The target is a transcriptional repressor from Phycisphaerales, possibly a single domain of it.

Target sequence: MRIDYHNHMAQRSRYTDEILRVVSDAGRPVSVDEIRDALRESGVGTATVYRVVNNCVEGGKLKKVELPNAAARFEPADLPHHHHFECDSCRKVYDVPGCAQGVADLAPEGFEVSQHEILLKGTCPECQEASV

Starting nanobody, numbered sequentially along the chain: EVQLVESGGGLVQPGGSLRLSCTASGMIYGYYTTGWYRQAPGNQRELAATITSAGIIDYADSVKGRFTISRDKNTVYLQMNSLKPEDTAVYYCHLSLKRDGGKPTDYWGQGTQVTVSS

Predicted complex (target, then binder):
């Protein structure tokens, strides 16, 4: 059997699988810094994590979550439609499953809504408990 | 509530092929790891193949190159080629869902028998 797979293989970091596992296991969107911290013992640098996650977004394995005035977060691409919550204290981001009722009604008459994104901000349960 | 229904098991000769299917009933939301574990009589249940929401695939060494896992919507498939008598086992579908950074919730199918014998 002749091996031709290297002629068609995309360049791939030795850390790609480790980074994808961190994101897959997180259960919420995570930042580059959070990924790097989870892989601290491997020695991976922040620049490498940043490059790998962006490549995974382009390759359709991850989705980038853009936040106002904050570093982006990353999550698996194969998730049902959902929205996000950002904690004002710890800056962790959480997925909010489901649909917002009535959001389409905000559009002007005759306009058809094809998508929407909602970001909630507030205090997560962990930070609420800590403030006591 | 999520329920898993397996199908596709049976009796096949060595060198034959089978395709297992597992369909999740209900709405699935969360970071998933899903796939197949197997258990031969007298042995512990072991991983055969898994796939995650980010497309990470893991195979047991004993099945690499012979088994292929894939997923389409709420159904996960295991294509089993070049079957050997050592592959005889009950195959269990597994789904692990993780939400909100919390601990995972595991779901198991009832199992489907695969028998490889002359």
């Amino acid at each position: 059997m002749r091996i031709d797979y290297h002629n068609h293989m995309a360049q791939r970091s030795r850390y790609t699988d480790e980074i994808l596992r961190v994101v897959s296991d997180a259960g919420r969107p995570v930042s580059v810094d959070e990924i790097r911290d989870a892989l601290r013992e491997s020695g991976v640098g922040t620049a490498t994590v940043y490059r790998v996650v962006n490549n995974c977004v382009e390759g359709g394995k991850l989705k980038k979550v853009e936040l106002p005035n904050a570093a982006a977060r990353f999550e698996p691409a194969d998730l049902p439609h959902h929205h996000h919550f950002e904690c004002d204290s710890c800056r962790k981001v959480y997925d909010v499953p489901g649909c917002a009722q009535g959001v389409a009604d905000l559009a002007p008459e005759g306009f058809e809504v094809s998508q929407h994104e909602i970001l909630l901000k507030g205090t997560c349960p962990e930070c609420q408990e800590a403030s006591v | 509530e999520v329920q898993l229904v397996e199908s596709g098991g049976g009796l096949v000769q060595p060198g034959g092929s089978l395709r297992l299917s597992c369909t999740a009933s209900g709405m699935i939301y969360g970071y998933y790891t899903t796939g197949w574990y197997r258990q031969a009589p007298g042995n512990q249940r072991e991983l055969a193949a898994t796939i995650t929401s980010a497309g990470i695939i893991d195979y047991a060494d004993s099945v690499k190159g012979r088994f292929t896992i894939s997923r389409d919507k709420n159904t996960v498939y295991l294509q089993m080629n070049s079957l050997k008598p050592e592959d005889t086992a009950v195959y269990y579908c597994h789904l692990s869902l993780k939400r909100d950074g919390g601990k995972p919730t595991d779901y198991w199918g009832q199992g489907t028998q695969v028998t490889v014998s002359s």

The structures and binding effects described here may be plausible, but all are computed and none is measured.

Step 1 puts valine in place of Tyr29 in the binder's CDR1, and the modelled interface deteriorates sharply. The tyrosine lies against the target's Asp95 and Pro97, whereas the valine variant cannot be placed reliably. A short, branched side chain probably lacks the reach and flat surface of the ring. The starting design remains the running best.

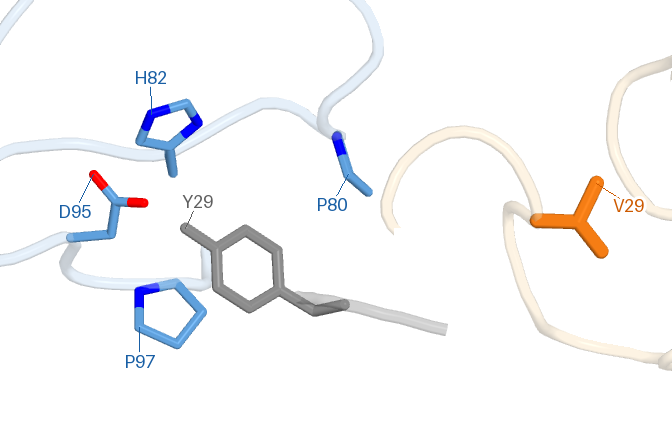
Valine in place of Tyr29, overlaid on the earlier pose near the target's Pro80, His82, Asp95 and Pro97, with the old side chain gray, the new one orange and target residues blue. Only one of the repeated predictions is pictured each time, with dashes for its possible hydrogen bonds; the description keeps to bonds found in a majority of the models.

Step 2 puts asparagine in place of Asp100 and alanine in place of Pro104, both in CDR3, and the modelled interface improves. Asn100 keeps the backbone hydrogen bond to the target's Gly27, and now also rests on Tyr94 and bonds to the backbone of Asp95. Position 104 has no lasting contact either way. Removing a negative charge near the target's Asp95 may help, although neither edit is tested alone. Both are carried forward.

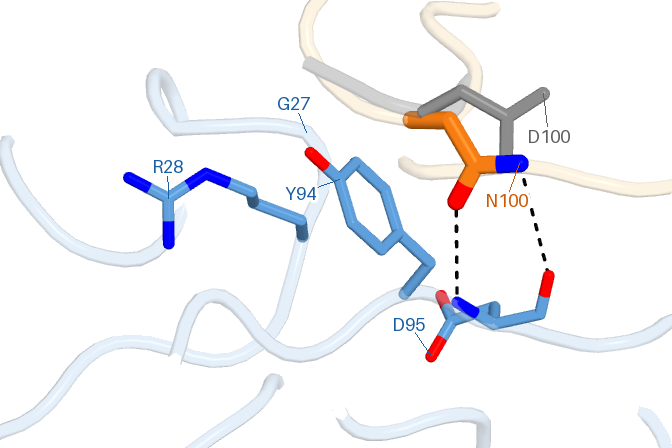
Asparagine in place of Asp100, with the target's Gly27, Arg28, Tyr94 and Asp95.

With aspartate in place of both Tyr31 and Gly101, step 3 is far inferior by the score. The binder's Tyr31 ordinarily touches the target's Ser24, Gly27, Arg28, Pro76 and Leu79 and hydrogen-bonds to the Arg28 backbone, while Gly101 bonds backbone to backbone with Gly27. The variant has no dependable pose. A small acid seems a poor substitute for so well-surrounded a ring, but either edit could be responsible.

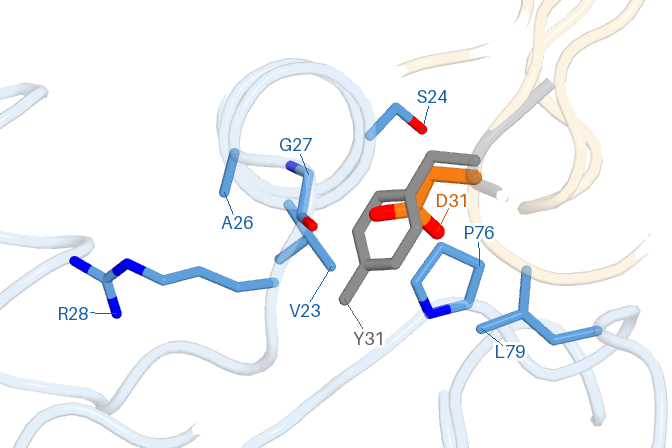
Aspartate in place of Tyr31, overlaid on the earlier pose among the target's Ser24, Gly27, Arg28, Pro76 and Leu79.

Step 4 moves to CDR2, with serine in place of Thr52 and asparagine in place of Gly55, and the modelled interface deteriorates badly. In the running best, Thr52 hydrogen-bonds to the target's Ser24 and the Gly55 backbone to Lys61; after the edits, the binder's position is uncertain. Since serine retains a hydroxyl, losing the flexible glycine may be the greater disturbance.

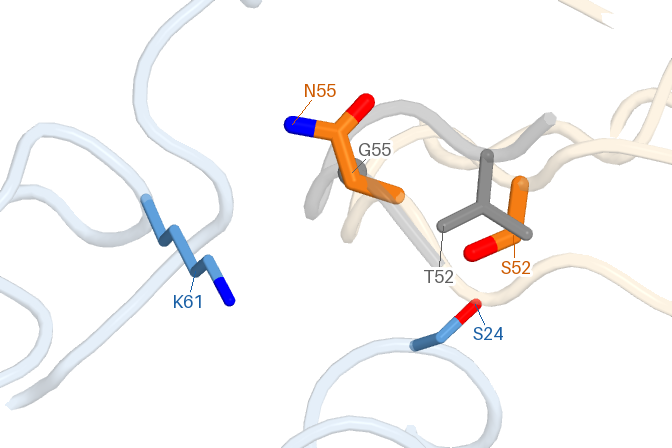
Serine in place of Thr52 and asparagine in place of Gly55, with the target's Ser24 and Lys61.

Leucine in place of both Tyr29 and Gly30 makes step 5 much inferior by the score. The tyrosine's packing on the target's Asp95 and Pro97 and the glycine's faint contact with Leu79 give way to an unresolved pose. As with valine, an aliphatic residue may not replace the ring, and added bulk at position 30 could also distort the loop.

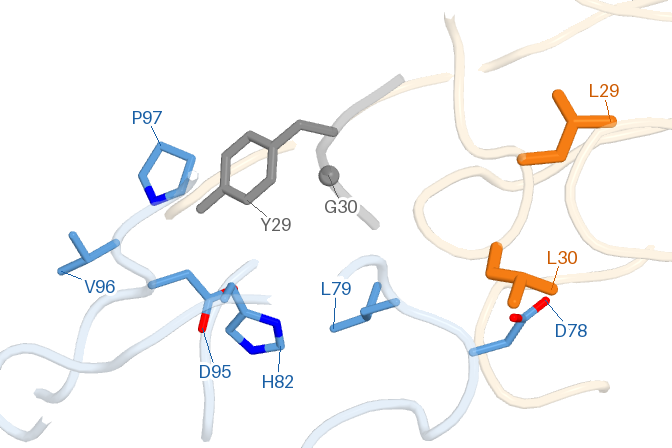
Leucines in place of Tyr29 and Gly30, overlaid on the earlier pose near the target's Leu79, Asp95 and Pro97.

Step 6 tries tryptophan in place of Tyr32 in CDR1, and the modelled interface is essentially unchanged. Both rings lean on the target's Asp78 and hydrogen-bond to it, tryptophan to its backbone. The binder's Tyr29 also picks up the target's Val96. The larger ring appears to do much the same job, and the edit is not kept.

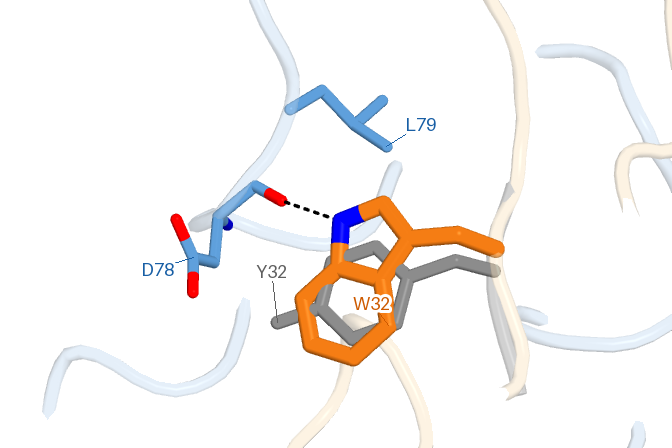
Tryptophan in place of Tyr32, with the target's Asp78 and Leu79.

In step 7, alanine goes in place of Ser53 in CDR2 and leucine in place of Asn100, and the result is superior by the score. Ala53 stays on the target's Pro76 and adds Ser24, but loses a backbone bond to Asp78. Leu100 keeps the Gly27 bond and Tyr94 contact, giving up the bond to Asp95.

Nearby, the binder's Ala54 gains contact with the target's Leu20 and a backbone bond to Ser24, and Ile56 reaches Asp17, while the binder's Tyr32 and Arg71 both let go of Asp78. Closer packing on the target's helix, with a nonpolar residue against Tyr94, plausibly outweighs the lost polar contacts. The pair joins the running best, with the credit undivided.

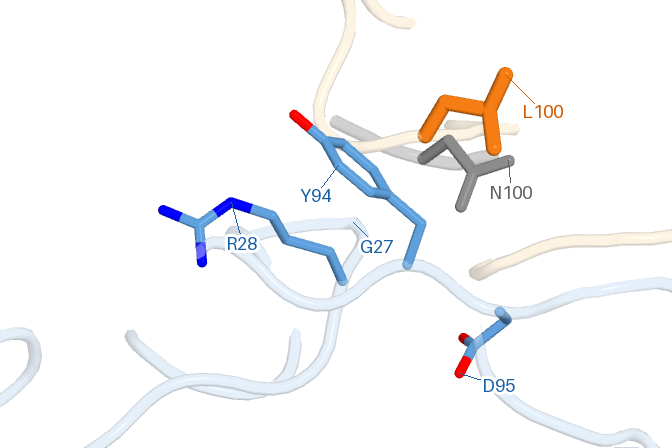
Leucine in place of Asn100, with the target's Gly27, Arg28, Tyr94 and Asp95.

Step 8 has phenylalanine in place of Tyr29 and tyrosine in place of Thr52, and the modelled interface deteriorates greatly. By now Tyr29 packs along the target's Asp95, Val96 and Pro97 and hydrogen-bonds to the backbone of the first two; phenylalanine holds none of this. Tyr52 trades threonine's bond to the target's Ser24 for packing on Arg21, Ser24 and Asp25. The binder shifts, and its Tyr31 loses Ser24, Gly27 and the Arg28 backbone bond. The missing hydroxyl at 29, the bulk at 52, or both may dislodge it.

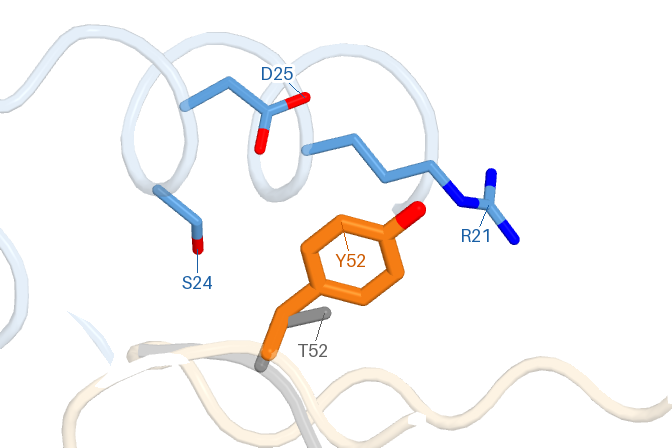
Tyrosine in place of Thr52, with the target's Arg21, Ser24 and Asp25.

Leucine in place of Ile56 and lysine in place of Asp58, both in CDR2, leave step 9 about level by the score. Leu56 retains the target's Asp17 and Arg21 but not Leu20, and Lys58 forfeits the salt bridge to Arg21. The binder's Gly55 regains its backbone bond to Lys61. That so little changes after a charge reversal suggests the salt bridge is dispensable, unless the other changes compensate. Neither edit is retained.

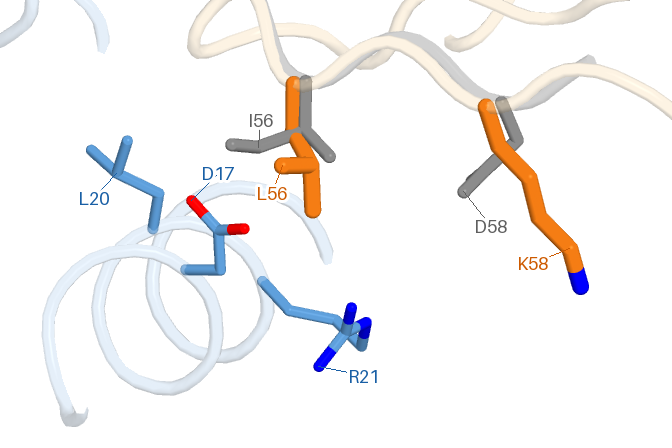
Leucine in place of Ile56 and lysine in place of Asp58, with the target's Asp17, Leu20 and Arg21.

For step 10, phenylalanine in place of Tyr31 comes with proline in place of Ala53, and the variant is far inferior by the score. No trustworthy pose emerges. Phenylalanine lacks the hydroxyl that presumably bonds to the target's Arg28 backbone, and proline may strain CDR2 where alanine fits against Ser24 and Pro76. Their effects cannot be separated.

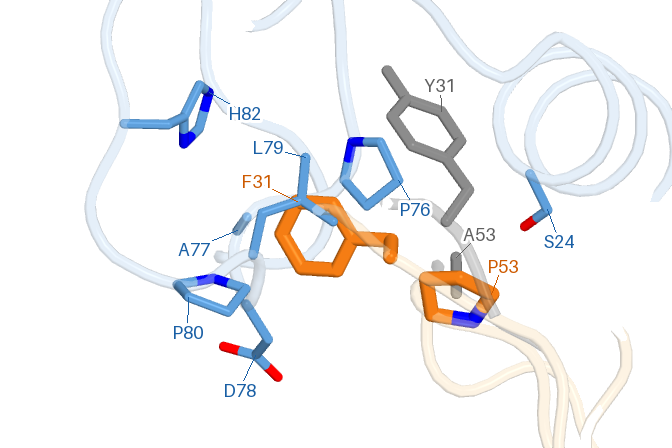
Phenylalanine in place of Tyr31 and proline in place of Ala53, overlaid on the earlier pose near the target's Ser24, Pro76 and Leu79.

Step 11 combines valine in place of Tyr29 with isoleucine in place of Gly101, and the modelled interface deteriorates severely. Tyr29's hold on the target's Asp95 to Pro97 and Gly101's bond to Gly27 are replaced by no clear arrangement. Valine was already damaging alone in step 1, so this says little about isoleucine.

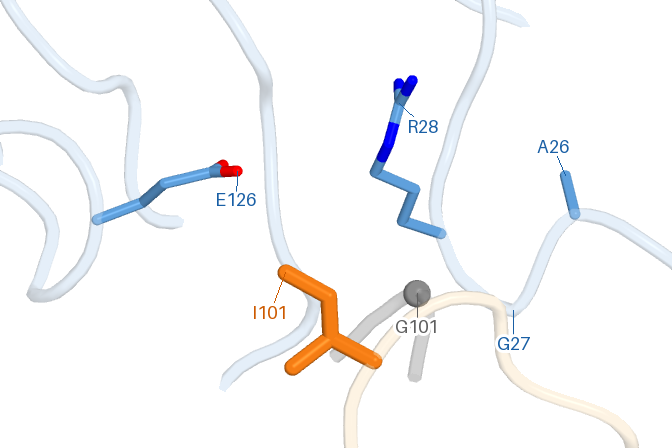
Isoleucine in place of Gly101, overlaid on the earlier pose near the target's Ala26, Gly27 and Arg28.

Alanine in place of Gly30, the only edit of step 12, proves greatly inferior by the score. Either residue merely grazes the target's Leu79. The binder's Tyr29 gains Pro80 and its Arg71 recovers the Asp78 salt bridge, but Leu100 loses its backbone bond to Gly27. These contacts hardly explain so large a drop; CDR1 may need a backbone shape that glycine adopts most easily.

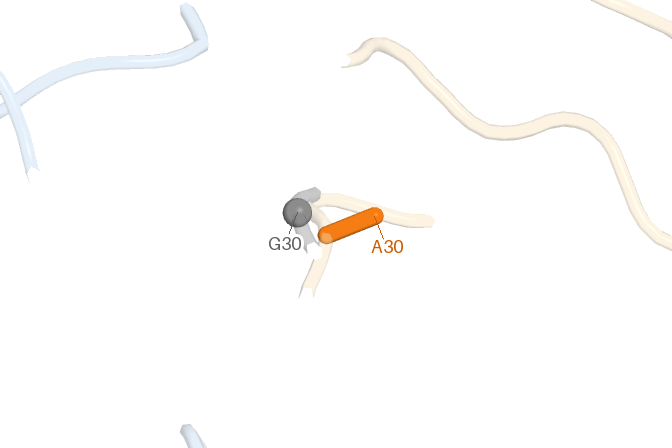
Alanine in place of Gly30, with no target residue close enough to draw.

Step 13 puts methionine in place of Tyr31, and the modelled interface deteriorates steeply. The tyrosine bridges the target's Ser24 to Arg28 stretch and Pro76 and Leu79, whereas the methionine variant never settles convincingly. This single edit shows that position 31 matters in itself, and suggests that a flexible, nonpolar chain cannot stand in for a ring that also hydrogen-bonds.

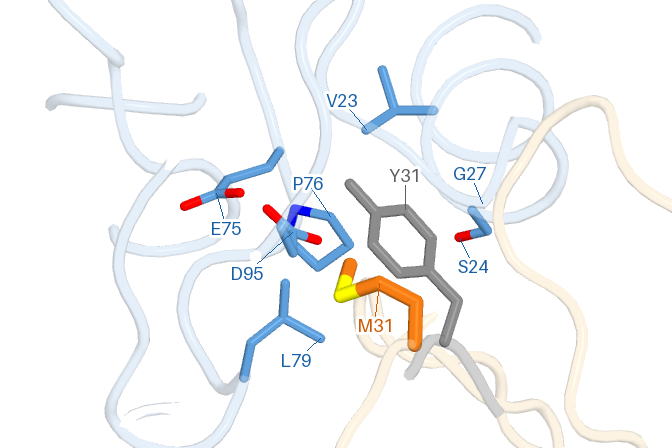
Methionine in place of Tyr31, overlaid on the earlier pose among the target's Ser24, Gly27, Pro76 and Leu79.

With leucine in place of Gly55, step 14 is much inferior by the score. Position 55 only brushes the target's Lys61 before and after. The binder's Tyr31 gains Val23, but Ala53 loses Ser24, Ala54 loses Pro76, and Leu100 loses its bond to Gly27. A side chain here probably reshapes the CDR2 turn, which would also fit the asparagine result in step 4.

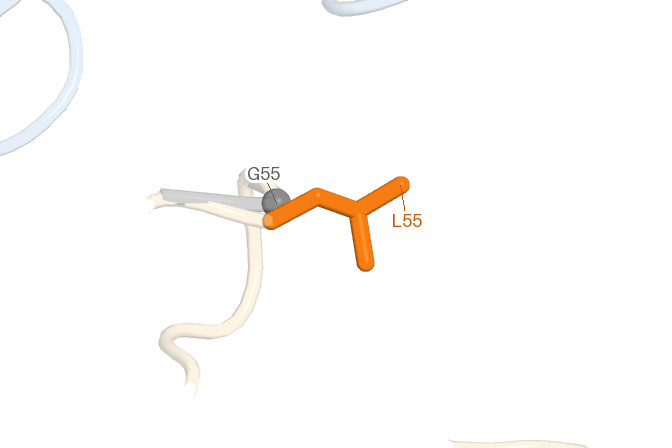
Leucine in place of Gly55, with no target residue near enough to show.

Step 15 puts arginine in place of Tyr32, and the modelled interface improves. The tyrosine has had no persistent target contact since step 7, while arginine forms a salt bridge with the target's Asp78. A long, positive side chain apparently suits this acidic loop residue better than either ring. The edit is kept.

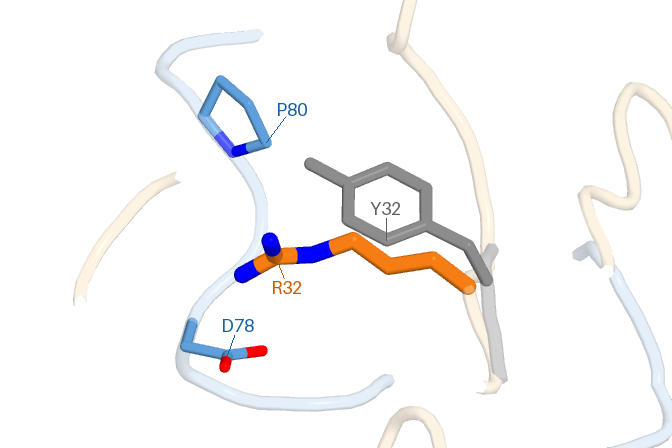
Arginine in place of Tyr32, with the target's Asp78 and Pro80.

The overall best carries arginine in place of Tyr32, alanine in place of Ser53, leucine in place of Asp100 and alanine in place of Pro104. It is far superior to the start by the score, and its interface is predicted with confidence.

Final sequence: EVQLVESGGGLVQPGGSLRLSCTASGMIYGYRTTGWYRQAPGNQRELAATITAAGIIDYADSVKGRFTISRDKNTVYLQMNSLKPEDTAVYYCHLSLKRLGGKATDYWGQGTQVTVSS

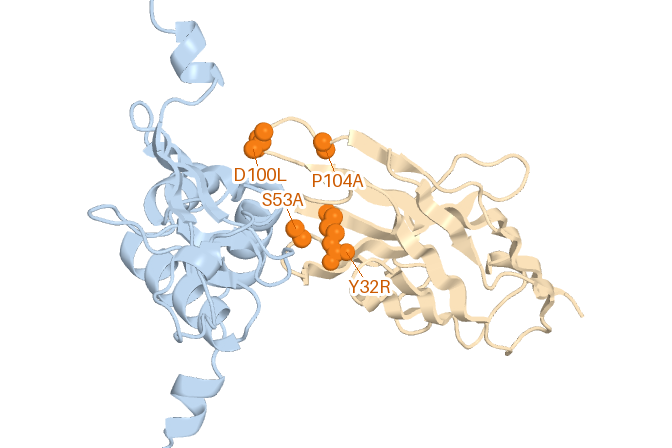
The whole final complex, with the target pale blue, the binder pale orange and the side chains that differ from the start as orange spheres.

Against this target, the predictions favor two tyrosines in the binder's CDR1: Tyr29 on the target's Pro80, His82, Asp95 and Pro97, and Tyr31 between Ser24, Gly27, Arg28, Pro76 and Leu79. They favor positive charge toward the target's Asp78, supplied by the binder's Arg32 and framework Arg71.

In CDR2, the preferred design has Thr52 hydrogen-bonding to the target's Ser24, small alanines at 53 and 54 against the helix and Pro76, and an aliphatic residue at 56. In CDR3, it has an uncharged residue at 100 against the target's Tyr94, backbone bonds from 100 and 101 to Gly27, and Lys98 bonding to the Asp25 backbone. The preferences at 52, 53, 100 and 101 rest only on paired edits.

The predictions argue most clearly against replacing either tyrosine or adding a side chain at the binder's Gly30 or Gly55, even though those glycines scarcely meet the target.